# Designing a minibinder against a Bacteroidales DUF1735 protein

A phenylalanine flanked by charged residues stands out in a long loop of our target, a DUF1735 domain-containing protein from Bacteroidales. The starting design, an 86-residue minibinder, meets this ring with both a strand and a helix.

Target sequence: MKAIAKQITTWLMIIFIFTSCGRDEFKPYDTPFIRIMKKELNSVTVSEAGNLIDEYLICLSSAPLSTPLEVTYSIEVGDGLTAGVDYEFLTPGNKVVFPTGVYDMPIRVRWIANPIDITKNNTMTITLVSTNNPDVVIGMPGPDHFQRQMVITKVKAND

Starting binder: DDDPGSPLRYIGSVDLQLGEDFFIELSLFQEKEDPHKFWPLIRYEGRQFLFEFKSSTSDPEIVREKIIELLRKNAEKFREYLEARR

Here is the predicted structure of the unmutated complex.
């Protein structure tokens, strides 16, 4: 019965709040959401000298969904990076589908070794835009919906 | 590892064993503009569970240890919570 599970959830919230020392509050955030990151960061660098395939994970936090979740994202690339010369998207299009029971889906980018021009905008920004489920929030709570964007900056090779 | 473009500071992740066959990963984030506010993220059996932790201190090492202690002291009830929400 789900009634017992709901009572346990309420009890856990009360315990966490009352067992927190002093003015501490520890409580669940139960709203479904998606975020994008690499190793828990939403801003990373890649070397101009590197040839590698990177994955940027779209992560879903929700109870099991009854239908697949379709996530639409946008890609903005600064004037310092050229497709086929600096990078290539291996994930096609601008949508990712989470089948029922799947909670992580990658966007794969092949980075290509090519010297950058530091006077130009050498960034790629992948932004989560929308889903087909209005109950799923874009990003973690807080200002600017934390981790709604992944920013990758191509940088000079280290000395 | 700082993330200079993010409103969050990623404090780190730790794997915890909270009981027999009960393993989680705790990832902790701190708000840069409100350093007493933290966002613990728990991964459990391929799923993510987000929490809010408002703290009397802004020291992330102290907050991490407080959260670990709370989870260890309440491991059975916490497992029931995660299973009910999974």
């Amino acid at each position: 019965m789900k009634a017992i599970a709901k009572q346990i959830t309420t009890w856990l919230m009360i315990i966490f709040i009352f067992t927190s020392c002093g003015r501490d509050e520890f409580k669940p955030y139960d709203t479904p959401f998606i975020r994008i990151m690499k190793k828990e960061l939403n801003s990373v660098t890649v070397s101009e000298a590197g040839n590698l395939i990177d994955e940027y994970l779209i992560c879903l936090s929700s109870a099991p969904l009854s239908t697949p979740l379709e996530v639409t994202y946008s890609i903005e690339v600064g004037d310092g990076l050229t497709a086929g010369v600096d990078y290539e998207f291996l994930t096609p299009g601008n949508k990712v589908v989470f089948p029922t029971g799947v909670y992580d889906m990658p966007i794969r980018v092949r980075w290509i070794a090519n010297p950058i021009d530091i006077t130009k905008n050498n960034t790629m920004t992948i932004t989560l835009v929308s889903t087909n489920n209005p109950d799923v929030v874009i990003g973690m709570p807080g200002p600017d919906h934390f981790q709604r964007q992944m920013v990758i900056t191509k940088v000079k090779a280290n000395d | 590892d700082d993330d200079p473009g993010s409103p969050l500071r990623y404090i780190g992740s730790v794997d915890l064993q909270l009981g027999e066959d009960f393993f989680i990963e705790l990832s902790l984030f701190q708000e840069k503009e409100d350093p007493h506010k933290f966002w613990p993220l728990i991964r459990y059996e391929g799923r993510q569970f987000l929490f809010e932790f408002k703290s009397s201190t802004s020291d992330p090492e102290i907050v991490r240890e407080k959260i670990i202690e709370l989870l260890r002291k309440n491991a059975e009830k916490f497992r029931e919570y995660l299973e009910a929400r999974r």

The ring is target Phe26. Binder strand 4 pairs with the backbone on either side of it, while the binder's N-terminal region lies near target Glu40 and Phe146. All structures and binding outcomes here are computational estimates, and none has been measured. Each variant is made from the best design so far, called the parent.

## P7H

Binder Pro7 sits in the loop before strand 1 and touches target Phe146. In mutant P7H, predicted target binding is enhanced.

The histidine keeps that contact, reaches target Gly142, Pro143 and Asp144, and hydrogen-bonds to the backbone of Pro141. Covering more of this loop probably explains the gain. This variant becomes the parent.

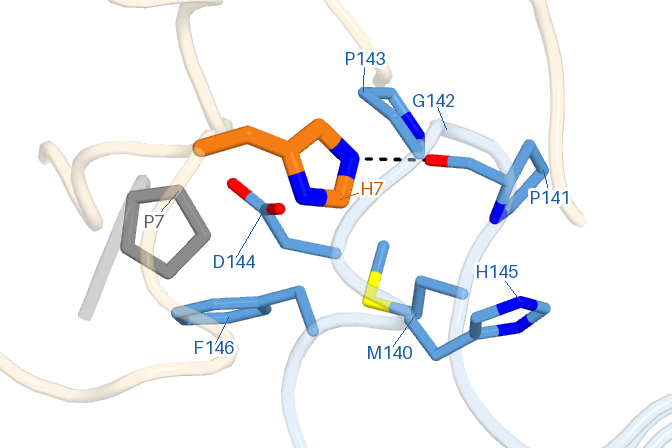
P7H beside target Met140 to Phe146, with the old side chain gray, the new one orange and target residues blue. The close-ups each come from a single predicted structure, whose polar contacts are dashed; only those that persist from model to model count as bonds in the text.

## F53A

Binder Phe53, on strand 4, rests against target Asp24 and Phe26. Here is what F53A is predicted to do: it leaves affinity about unchanged.

Alanine retains only the Phe26 contact, but binder Ile67 now meets that ring too, which may compensate. The parent stays.

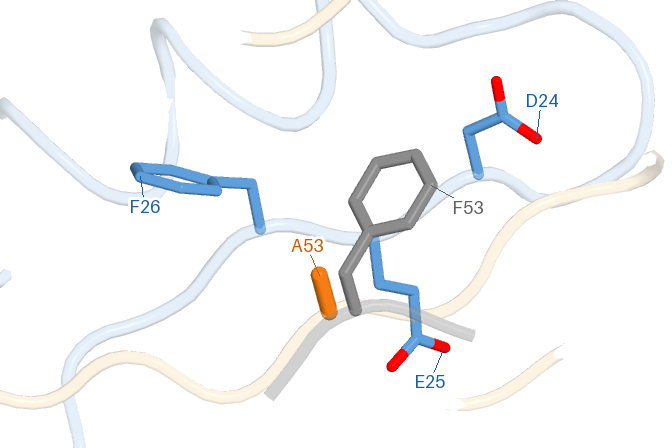
F53A beside target Asp24, Glu25 and Phe26.

## E20P, R47K and K77R

Binder loop residue Glu20 has no steady target contact. Arg47, on strand 4, bonds to the backbone of target Ser62 and touches Tyr103, while helix residue Lys77 grazes target Met13. The predicted binding outlook is neutral.

Lys47 reproduces both of arginine's contacts, suggesting that either long, basic side chain serves. Pro20 makes no steady contact, and Arg77 meets target Trp11. None is carried forward.

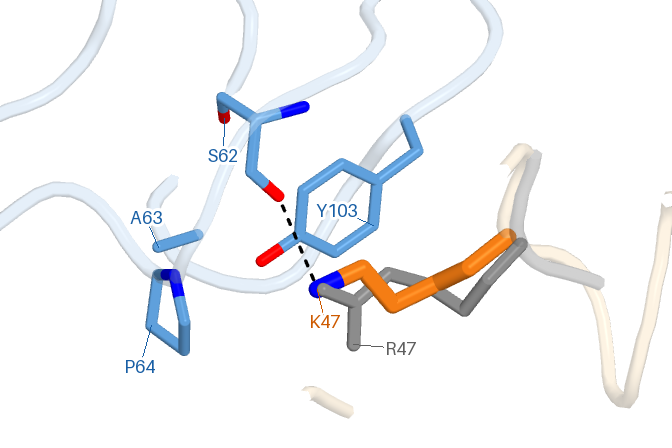
R47K beside target Ser62 and Tyr103.

## H7Y, E65K and L70K

Binder His7 lies along the target's Pro141 to Phe146 loop. On the binder helix, Glu65 has no steady partner and Leu70 only brushes target Phe26. Computed affinity after these substitutions stands above the parent's.

Tyr7 lies against target Gly142 and Pro143, and its backbone bonds to Asp144. Lys70 touches target Asp24 and Phe26 and bonds to the Asp24 backbone, as suits a long carbon chain with a polar tip. Lys65 makes no steady contact. This comparison cannot divide the credit, and all three pass into the new parent.

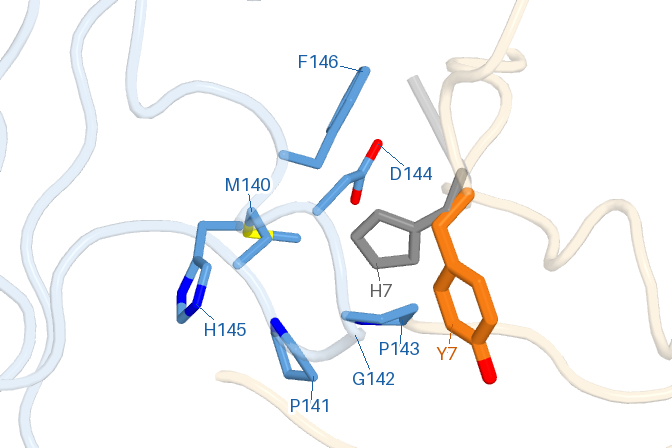
H7Y beside target Gly142, Pro143 and Asp144.

## L71I

Leu71, on the binder helix, contacts target Phe26. In mutant L71I, modelled binding is essentially preserved.

Isoleucine only skims the ring, perhaps tolerably because several other binder residues surround it. The parent keeps leucine.

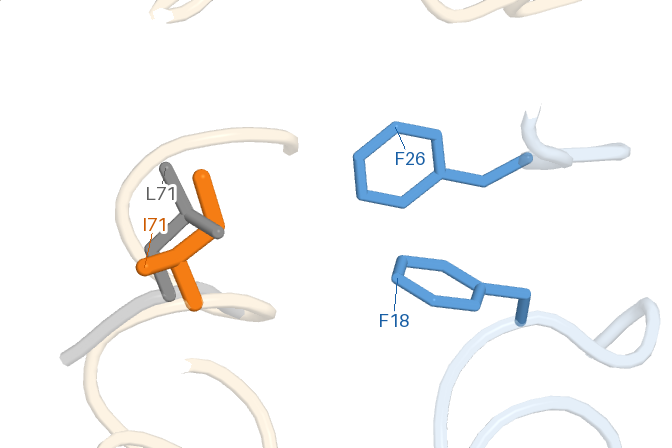
L71I beside target Phe18 and Phe26.

## R43I, Q48H and L71I

Binder Arg43, on strand 3, sits near the like-charged target Arg35. Gln48, on strand 4, hydrogen-bonds to target Arg35 and Ser61, and Leu71 touches target Phe26. Together, these substitutions lower predicted affinity.

Ile43 removes the like-charge pairing and His48 keeps both bonds, so their contacts do not explain the loss. Ile71 again loosens from Phe26, but that was tolerated alone, which points to the other two or the combination. The parent stays.

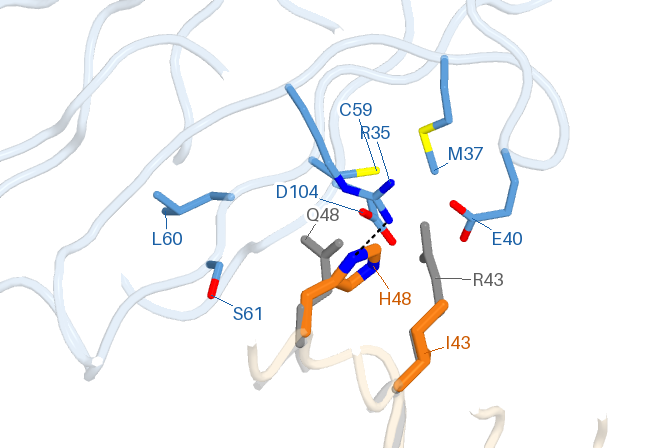
Q48H and R43I near target Arg35, Glu40, Cys59 and Ser61.

## F29Q, L41N and E52Y

Binder Phe29, on strand 2, touches target Met140 and Phe146. Leu41, on strand 3, grazes target Phe33, Arg35 and Met140, and Glu52, on strand 4, pairs backbones with target Lys27. The computed binding outlook is negative.

Tyr52 keeps the pairing, Gln29 bonds to the target's Glu40 backbone, and Asn41 bonds to target Arg35. The new bonds may not repay the lost hydrophobic contact, and binder Tyr7 also loses its bond to target Asp144. The variant is dropped.

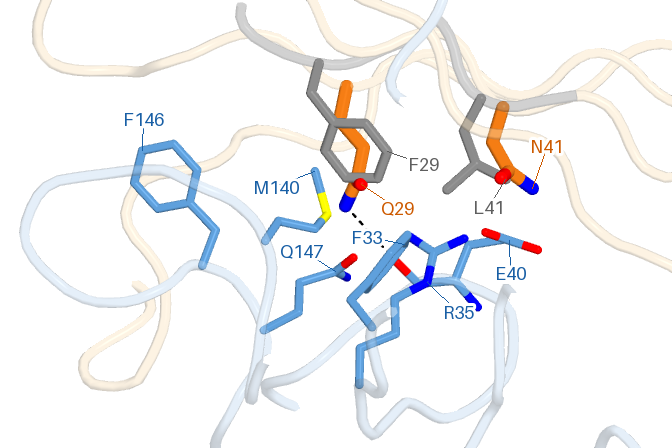
F29Q and L41N near target Arg35, Glu40, Met140 and Phe146.

## L8D, L50S and S56N

Binder Leu8, on strand 1, touches target Met140 and Phe146. Leu50, on strand 4, nestles among target Tyr29, Phe33, Met140 and Pro141, and loop residue Ser56 bonds to target Asp24. Expected affinity after these substitutions stands below the parent's.

Asp8 has no steady contact, Ser50 gives up Met140 and Pro141 while bonding to target Ser61, and Asn56 lacks serine's side-chain bond. Uncovering the hydrophobic patch is a plausible cause, though no substitution is isolated. The parent stays.

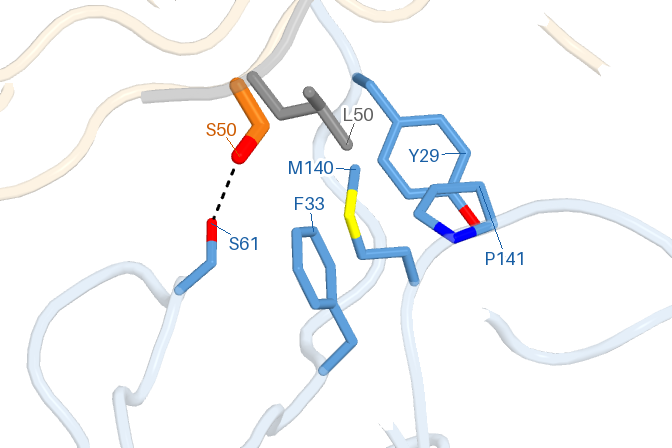
L50S among target Tyr29, Phe33, Ser61, Met140 and Pro141.

## E25R, L41Q and F78L

Binder Glu25, on strand 2, lies near the like-charged target Glu40. Binder Leu41 borders the hydrophobic patch, and helix residue Phe78 touches target Phe18. In this mutant, predicted binding is diminished.

Arg25 and Leu78 have no steady partners, while Gln41 bonds to target Arg35. Losing the aromatic contact may matter, as may placing an amide beside nonpolar residues. None is kept.

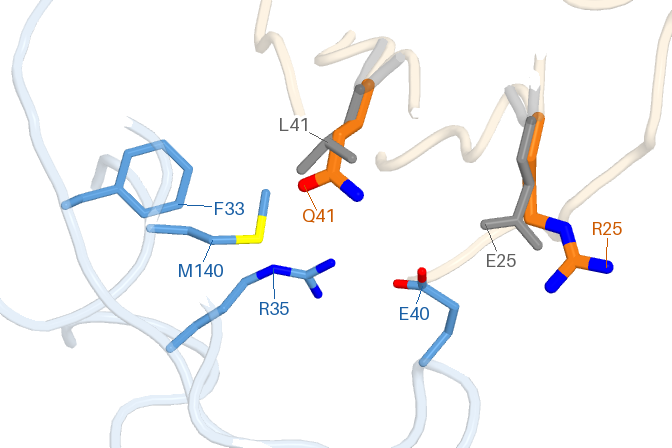
L41Q and E25R near target Phe33, Arg35, Glu40 and Met140.

## Y7V, E52D and I67T

Binder Tyr7 covers target Gly142 and Pro143, Glu52 pairs with target Lys27, and helix residue Ile67 touches target Phe26. Here is what this set does in the prediction: it lowers affinity sharply.

Asp52 and Thr67 keep their predecessors' contacts, but Val7 touches only target Asp144 and loses the backbone bond. Valine's short reach is the leading suspect, although the other two may contribute. The parent stays.

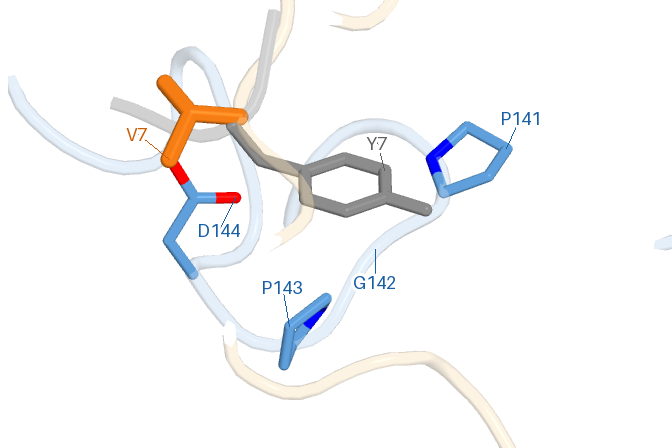
Y7V beside target Pro141 to Asp144.

## Y81N

Tyr81, late in the binder helix, touches target Thr10 and Pro28. The modelled binding outlook for Y81N is neutral.

Asn81 has no steady contact, and the helix also loses contacts with target Met13 and Ile17. This edge of the interface apparently contributes little. The parent keeps tyrosine.

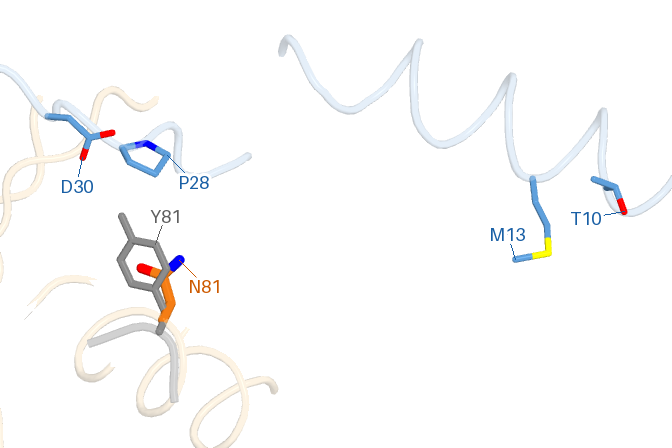
Y81N near target Thr10, Met13, Pro28 and Asp30.

## Y7H

Binder Tyr7 rests on target Gly142 and Pro143, with a backbone bond to Asp144. Predicted affinity after Y7H stands below the parent's.

Histidine keeps the bond and touches Pro143 and Asp144, but misses Gly142. This single substitution shows that the predictions prefer tyrosine in this background, perhaps because its larger ring better covers the glycine and proline. Tyr7 stays.

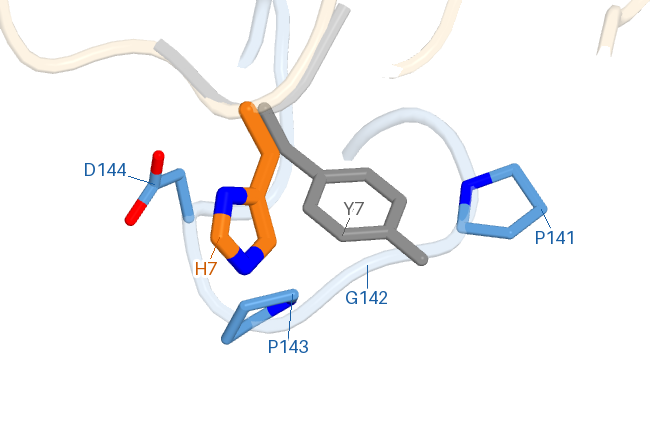
Y7H beside target Pro141 to Asp144.

## Y7N, R47H and K77E

Binder Tyr7 lies on the same loop, Arg47 engages target Ser62 and Tyr103, and Lys77 touches target Met13 and Ile17. In this mutant, computed binding is diminished.

Asn7 retains the loop contacts and adds a bond to the target's Pro141 backbone. His47 loses the Ser62 bond, and Glu77 touches target Phe16 and Ile17. The lost bond or the missing tyrosine ring could be responsible. The variant is dropped.

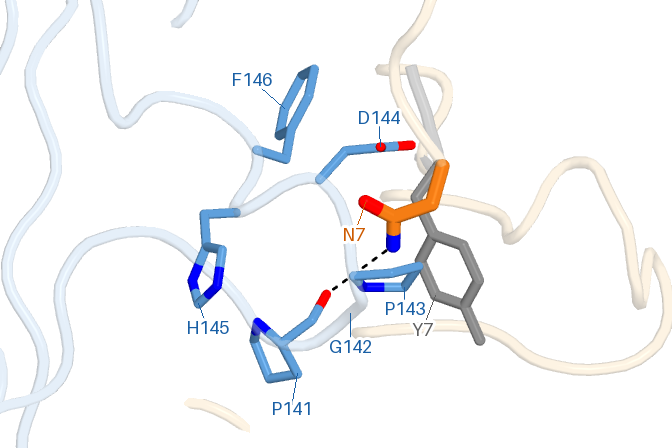
Y7N beside target Pro141 to Phe146.

## K66R

Lys66, on the binder helix, forms a salt bridge with target Asp24. K66R is predicted to keep affinity about the same.

Arginine preserves the bridge, which may be why little changes, although it also approaches the positive target Arg23. The parent stays.

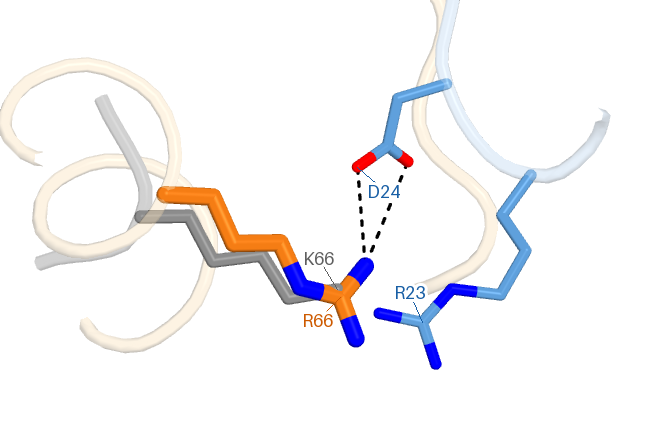
K66R beside target Arg23 and Asp24.

## K70W

Binder Lys70 touches target Asp24 and Phe26 and bonds to the Asp24 backbone. The expected binding outlook for K70W is neutral.

Tryptophan leaves Asp24 and contacts target Ile17, Phe18, Cys21 and Phe26. The added nonpolar contact may offset the lost bond. The parent keeps lysine.

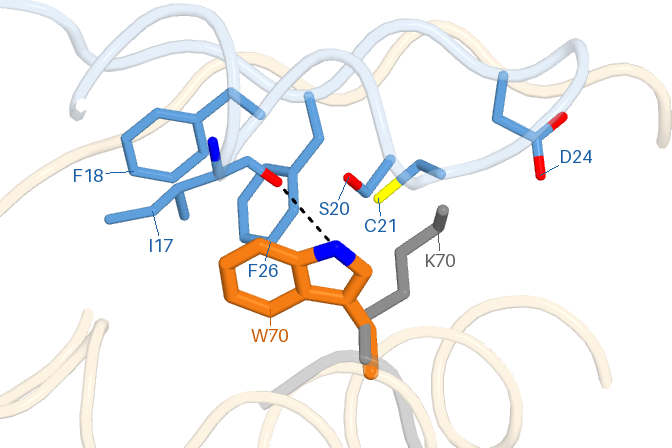
K70W among target Ile17, Phe18, Cys21, Asp24 and Phe26.

## K66E

This substitution reverses the charge of binder Lys66, the salt-bridge partner of target Asp24. Modelled affinity after K66E stands about level with the parent's.

Two negative charges now sit close together without evident cost, suggesting that the bridge contributes little, perhaps because water screens it. The substitution is not kept.

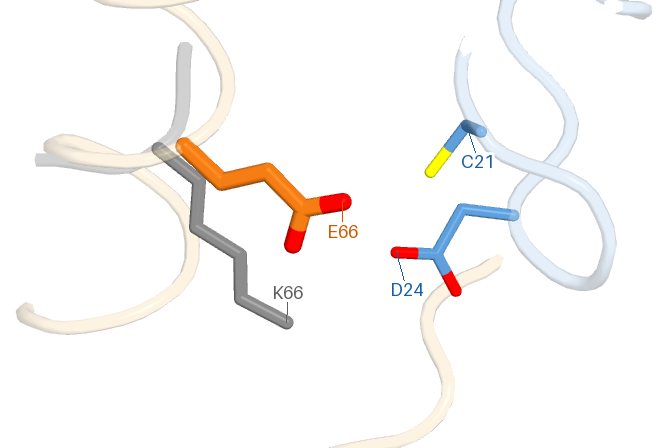
K66E near target Cys21 and Asp24.

## The resulting design: P7Y, E65K and L70K

The best design is the variant made by H7Y, E65K and L70K. Its predicted binding is far better than that of the start, and its interface is modelled with confidence.

Final binder: DDDPGSYLRYIGSVDLQLGEDFFIELSLFQEKEDPHKFWPLIRYEGRQFLFEFKSSTSDPEIVRKKIIEKLRKNAEKFREYLEARR

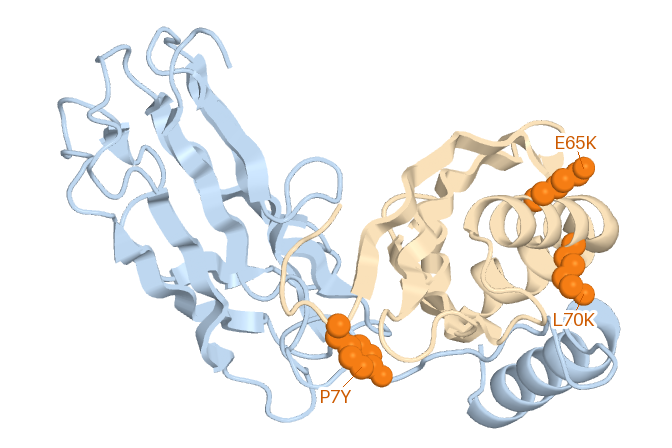
The whole final complex, with the target pale blue, the binder pale orange and side chains that differ from the start as orange spheres.

## What this target wants from a binder

The predictions favor tyrosine at binder position 7, against target Gly142 and Pro143. This is the clearest preference, since single substitutions place histidine above proline and tyrosine above histidine.

The favored design pairs strand 4 with the target backbone between Asp24 and Tyr29, and covers the patch around target Met140 with hydrophobic Leu8, Phe29 and Leu50. Binder positions 47 and 48 supply a long basic side chain for target Ser62 and a hydrogen-bonding one for target Arg35. The predictions discourage polar replacements at binder positions 8, 29, 41 and 50, even those that add hydrogen bonds, though this evidence comes only from combined substitutions.

Around target Phe26 there is more freedom: binder position 53 accepts phenylalanine or alanine, 70 lysine or tryptophan, and 71 leucine or isoleucine. Neither the charge at binder position 66 nor the ring at 81 appears necessary for predicted binding.